The target is an N-acetyltransferase from Rathayibacter rathayi.

Target sequence: MWVLADASHEEALNHFVCADPPKWLWDKHRGRHHPSKWELETQSAIRGLRLPVPEDEGVILAMFGSEIAGVIWLSFDVDETQLLVRAIATHIDYRGTGLGGRLLDEGLRLLEANRLYHQLDCAFWANIHSSNDASKHLFASRGFVDIDESPVGTSPAGLHTWAKAPGLV

Starting minibinder sequence: MSKKELIEEIIQRAREVYKKARKKVPESFKGGFTLNYKQMEKYLRKQLKKMSEEELKEVKEEIIERVKDKLEKIAKKLKKMQ

In silico complex, binder last:
């Protein structure tokens, strides 16, 4: 069931788990580390949500009973004329179920509706960690293209900007 | 010229390159192009602060040329997407 997040969801979101493992690891040789730190960064962003979000943002939840199975966080930046997917995550227990694709489709429908309401001709945008193969595959399947050409070469260490042409939701 | 002043010179020249490249970007992509540049500028500042004044003097023109090349490639890619 698709739900727009409100204040009643904040407590559950503050405990959301999408990273595996769900915590930073530590050992004396490497210090703090994680095999998929982009998962922890996304988890931290979702846990830090304050609800309700500003009027130019939206958070869609995939609810399974009382559980939050998935989250997508959107921005409708009218001033910069862009539509942004800020974060998308599937709860760790719902991985491999196709939920990520459905979350993205719902998020894009809301962004497109907002674009049409404001009569804008603007693209969809996302920032995806260069090592996050699952998200890269998902966003590519929905018409997003990696446009990031790092000024210091093709370093894959950080976030890449992805874009999708308007009107094809 | 101090290190701080040299960094700001490099950033200002990068902004001029950005403004020229932005003119080539299709209207529907201009917002995200601006966002991408702002992220790149923030990253660039962090990298410049790690360099010595002598290193900055040696590589200033190369840095600006790499920014130009990157932004022009992005603009070209966005044109192909419209």

Every structure and change in binding described here is computed, not measured.

## Trial 1: G31A and M81E

In the starting design, which is the first reference, binder Gly31 in helix 2 grazes target Glu80, Thr81 and Gln82, while Met81 in helix 3 rests against target Val145 and Ala163. Predicted affinity with G31A and M81E is severely compromised.

The variant has no reliably modelled bound position. A carboxylate may be poorly tolerated on a nonpolar patch, or the added methyl at position 31 may crowd the interface, but the two effects cannot be separated. Neither substitution is kept.

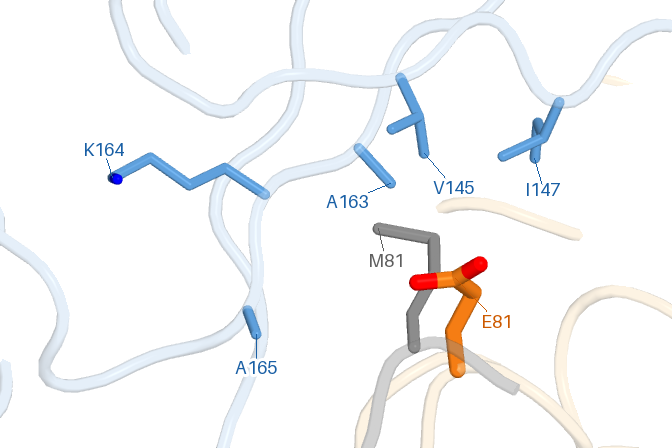
M81E near target Val145, Ile147 and Ala163, with the old side chain in gray, the new one in orange and target residues in blue. Throughout, dashed lines are the polar contacts of just the one model drawn; only those that persist from model to model count as bonds in the text.

## Trial 2: S28L and K77V

Consider S28L and K77V. Binder Ser28 lies against target Asp121, Cys122 and Pro166 and shares a main-chain hydrogen bond with Ala123. Binder Lys77 hydrogen-bonds to the backbone of target Asp146 and forms a salt bridge with Glu149. The pair is predicted to hurt binding greatly.

No dependable complex emerges, and the reference stands. Valine cannot make lysine's polar contacts, and leucine may be ill suited beside an aspartate, so either could be responsible.

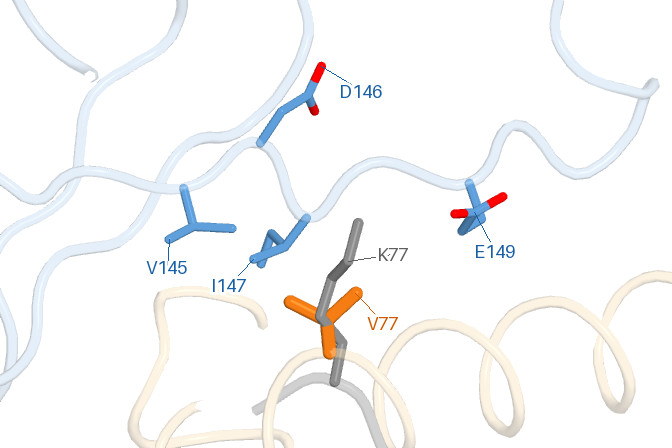
K77V, overlaid on the reference pose, near target Asp146, Ile147 and Glu149.

## Trial 3: Q82A

The binder's own Gln82, in a loop at its C-terminus, makes no lasting contact with the target. The Q82A variant is expected to bind about as well as the reference.

Alanine does not engage the target either, which probably explains why trimming this side chain matters little. The substitution is not kept.

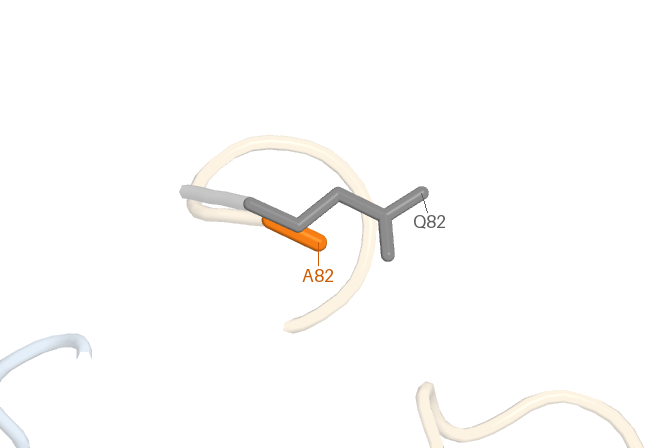
Q82A, with no target residue near enough to show.

## Trial 4: S28K and K38R

Binder Ser28 sits against target Asp121, Cys122 and Pro166, and binder Lys38, further along helix 2, only brushes target Glu80. Introduced into the reference, S28K and K38R boost predicted binding.

Lys28 retains contact with Asp121 and Cys122 and the main-chain bond to target Ala123, while Arg38 forms a salt bridge with Glu80. Elsewhere, the binder's Gly31 backbone hydrogen-bonds to target Gln82, Leu35 meets target Leu84, and Asn36 hydrogen-bonds to target Asp148, although Phe29 leaves target Ala163. Arginine's long reach and a new positive charge beside Asp121 plausibly suit this acidic surface, but neither is tested alone. Both substitutions enter the reference.

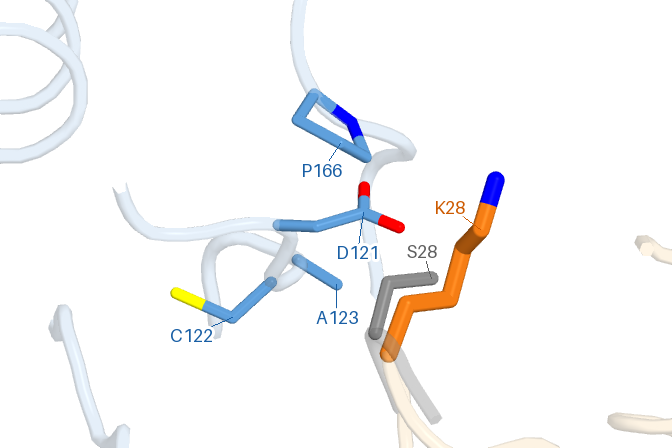
S28K near target Asp121, Cys122, Ala123 and Pro166.

## Trial 5: I74K and M81L

On binder helix 3, Ile74 contacts target Ile147, and Met81 contacts target Val145 and Ala163. Assessed against the target, the variant with I74K and M81L shows a large loss in predicted affinity.

Its placement on the target is uncertain. Lysine brings a charge to a hydrophobic contact, and branched leucine may fit less well than flexible methionine, so both could contribute. The reference is unchanged.

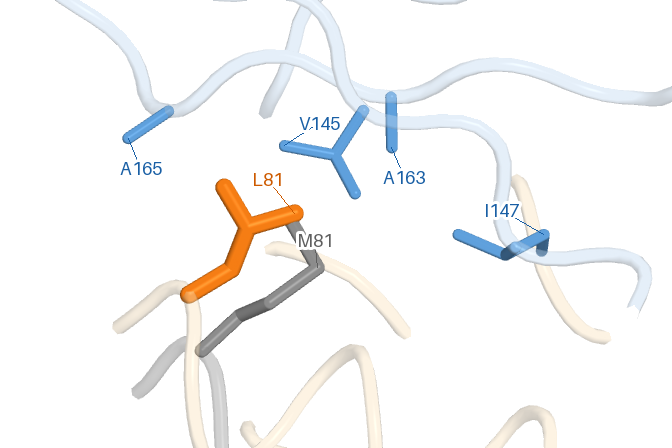
M81L near target Val145, Ile147, Ala163 and Ala165.

## Trial 6: K28H

Binder Lys28 touches target Asp121 and Cys122 and bonds through its backbone to Ala123. Predicted affinity with K28H is compromised.

Histidine keeps these contacts and adds target Pro166, and binder Phe29 regains target Ala163. However, hydrogen bonds from binder Gly31, Asn36 and Gln39 to target Gln82, Asp148 and Asn127, respectively, disappear. A mostly neutral ring may complement Asp121 less well and seat helix 2 differently, much as serine appears to. Lys28 stays.

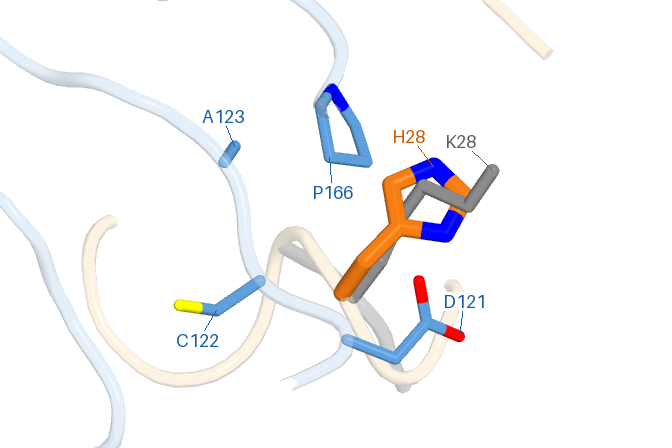
K28H near target Asp121, Cys122, Ala123 and Pro166.

## Trial 7: M81L

Next is M81L alone, replacing the binder methionine that spans target Val145 and Ala163. It is predicted to hurt binding.

Leucine holds Val145 but loses Ala163, suggesting that this patch needs reach as well as hydrophobicity. The loss is smaller than in trial 5, which implies that I74K adds to the damage there. Met81 is retained.

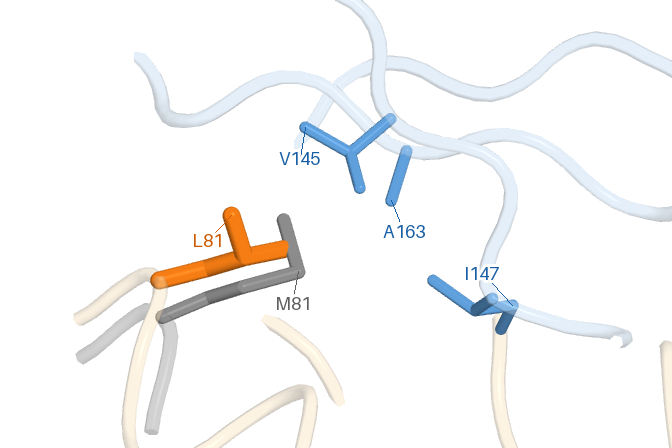
M81L near target Val145, Ile147 and Ala163.

## Trial 8: F29V and V67L

Binder Phe29 nestles against target Ala123 and Trp125, whereas Val67 in helix 3 has no regular partner on the target. The variant with F29V and V67L is expected to bind far worse.

No trustworthy binding mode is found. The likelier cause is removal of the aromatic ring, since valine offers Trp125 much less surface, although an effect of V67L on the binder's fold is not excluded. Both substitutions are dropped.

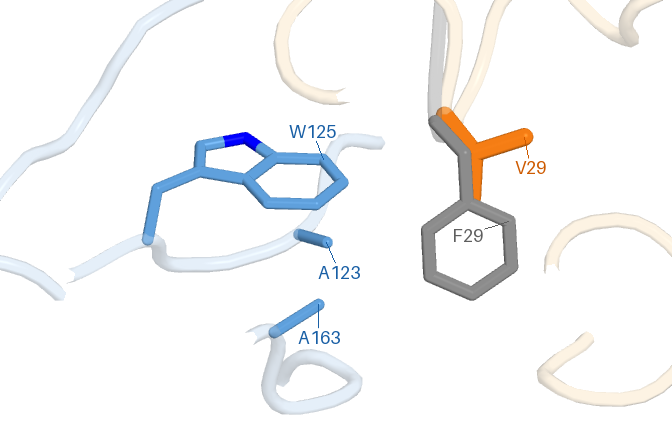
F29V near target Ala123, Trp125 and Ala163.

## Trial 9: R66E

Binder Arg66 in helix 3 makes only glancing contact with target Gly153. Placed in the reference, R66E does not appreciably alter predicted binding.

Glu66 lies against target Val152, binder Gln39 gains a hydrogen bond to target Thr161, and binder Lys70 touches target Glu149. That a charge reversal is tolerated suggests a peripheral position, and the added contacts bring no evident benefit. The reference keeps Arg66.

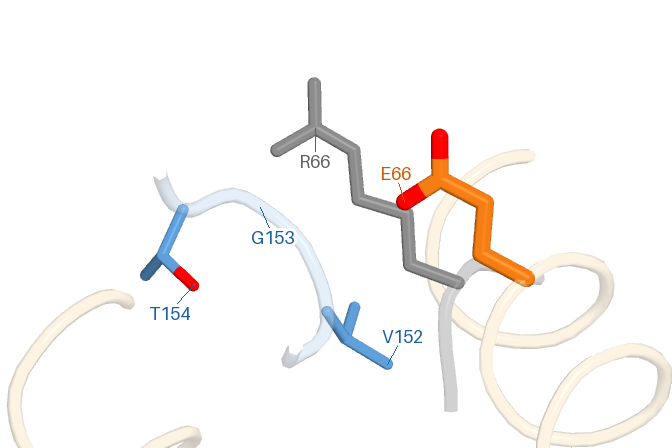
R66E near target Val152, Gly153 and Thr154.

## Trial 10: F29W

F29W enlarges the binder ring that contacts target Ala123 and Trp125. Evaluated against the target, this variant shows a loss in computed affinity.

Tryptophan keeps both partners and extends to target Ala163, Lys164 and Ala165, so the contacts alone do not explain the result. The indole may be too bulky to settle comfortably. Together with trial 8, this suggests a site sized for phenylalanine, which is retained.

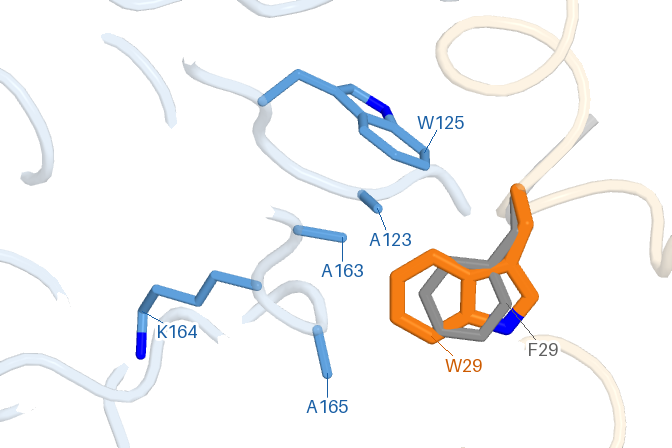
F29W near target Ala123, Trp125, Ala163, Lys164 and Ala165.

## Trial 11: G32D

Binder Gly32 in helix 2 lightly contacts target Thr81 and Trp125. Predicted affinity with G32D is severely compromised.

The variant cannot be placed on the target with confidence. Glycine probably allows the helix to approach closely, whereas aspartate would push both bulk and charge toward Trp125. Gly32 stays.

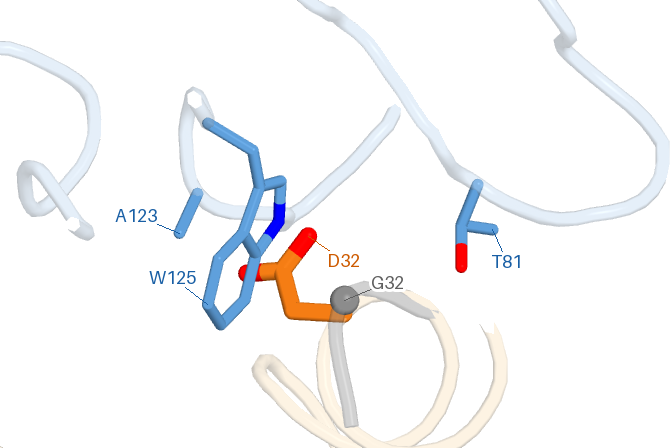
G32D, overlaid on the reference pose, near target Thr81, Ala123 and Trp125.

## Trial 12: L48F

Consider L48F, at a position in binder helix 2 where leucine has no persistent contact with the target. It is predicted to help binding.

Phenylalanine also stays out of the interface. Binder Arg66 gains a hydrogen bond to the backbone of target Val152, while Asn36 loses its packing against target Thr161 and Lys77 its salt bridge with target Glu149. These shifts do not clearly account for the gain, which may come from packing within the binder. L48F is carried forward.

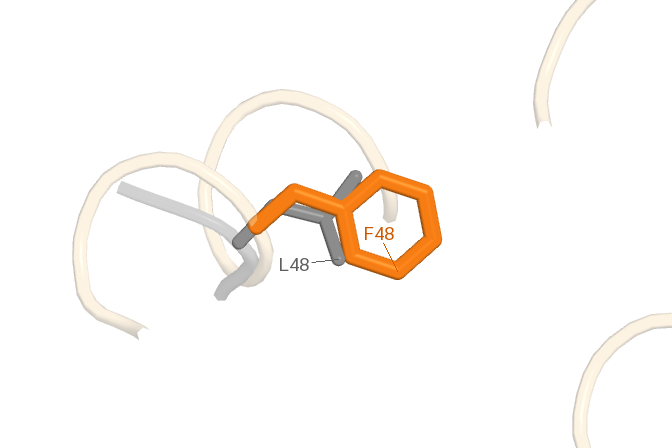
L48F, with no target residue near enough to show.

## Trial 13: M40R and Y43N

In binder helix 2, Met40 touches target Thr154, and Tyr43 lies along target Thr154, Ser155 and Pro156, hydrogen-bonding to the Ser155 backbone. The variant with M40R and Y43N is expected to bind better.

Arg40 forms a salt bridge with target Asp148, and Asn43 makes no stable target contact. Binder Lys70 trades its own salt bridge with Asp148 for a hydrogen bond to that residue's backbone. Binder Asn36 again rests against target Thr161, while Arg66 loses target Val152 and Leu78 loses target Trp125. The new charge pair may outweigh the surrendered contacts, or removing tyrosine may help in itself. Both substitutions join the reference.

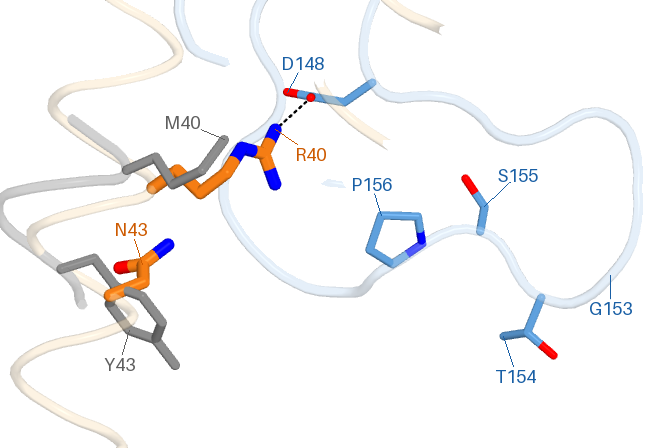
Y43N and M40R near target Asp148, Thr154, Ser155 and Pro156.

## Trial 14: R40T and N43Y

R40T replaces the binder arginine paired with target Asp148, and N43Y restores tyrosine where asparagine has no consistent target partner. Assessed against the target, the variant shows a loss in predicted affinity.

Thr40 touches target Thr154 in place of the salt bridge, and Tyr43 covers target Gly153 through Pro156. Binder Gln39 bonds to target Asn127 and Arg66 engages target Pro151 and Val152, but Asn36 loses its packing against target Thr161 and Lys70 its bond to the Asp148 backbone. Wider contact with this stretch apparently does not replace the hold on Asp148, though either substitution could be at fault. Neither is kept.

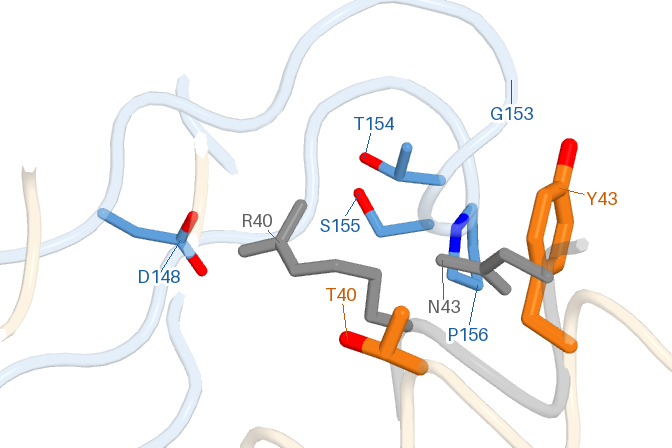
N43Y and R40T near target Asp148, Gly153, Thr154, Ser155 and Pro156.

## Trial 15: N43Y

Here only binder Asn43, which does not steadily touch the target, is replaced, and Arg40 remains. Swapped into the reference, N43Y impairs predicted binding.

Tyrosine makes no lasting target contact in this variant, so the contacts offer no explanation. The result does suggest that position 43 contributes to the outcomes of trials 13 and 14, which cannot be assigned to position 40 alone. Asn43 stays.

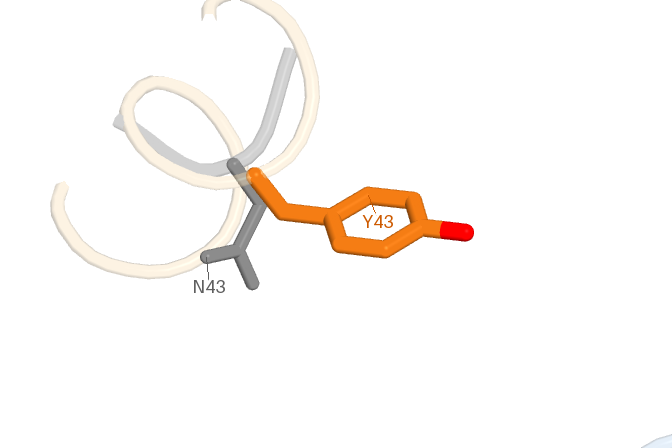
N43Y, with no target residue near enough to show.

## Final design and target preferences

The best design is that of trial 13. It carries S28K, K38R, M40R, Y43N and L48F, has a confidently modelled interface, and is predicted to bind far better than the starting design.

Final sequence: MSKKELIEEIIQRAREVYKKARKKVPEKFKGGFTLNYRQREKNLRKQFKKMSEEELKEVKEEIIERVKDKLEKIAKKLKKMQ

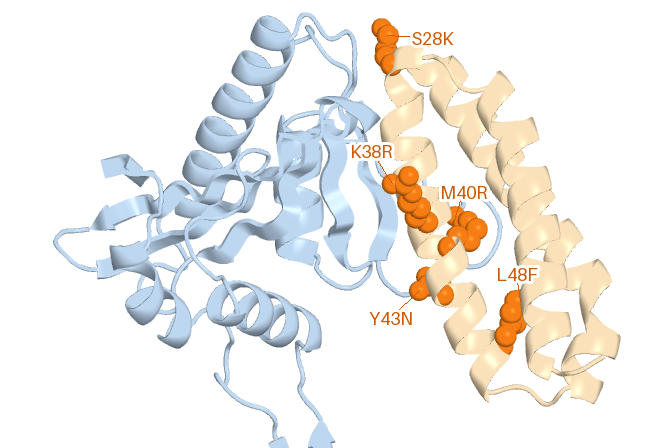
The whole final complex, with the target in pale blue, the binder in pale orange and side chains that differ from the start as orange spheres.

The predictions favor a closely fitted hydrophobic core: phenylalanine at binder position 29 against target Ala123 and Trp125, methionine at 81 across target Val145 and Ala163, and a nonpolar residue such as isoleucine at 74 against target Ile147. Glycine is favored at 32, and possibly at 31, whose backbone bonds to target Gln82 alongside binder Leu35.

Around this core, they favor long, positively charged side chains facing the target's acidic residues: Lys28 beside Asp121, Arg38 with Glu80, and Arg40 with Asp148. Hydrogen bonds complete the interface, from the binder's Lys28 backbone to target Ala123, from Asn36 to target Asp148 and Thr161, and from Lys70 and Lys77 to the target backbone at Asp148 and Asp146. Away from direct contact, phenylalanine is preferred to leucine at binder position 48 and asparagine to tyrosine at 43, while 66 and 82 tolerate the substitutions tried.

The predictions argue against aspartate at 32, histidine at 28, tryptophan at 29 and leucine at 81. Less certainly, because they are tested only in pairs, they also disfavor charges at 74 or 81, valine at 29 or 77, and leucine at 28. Overall, they favor matching shape and charge over simply touching more of the target.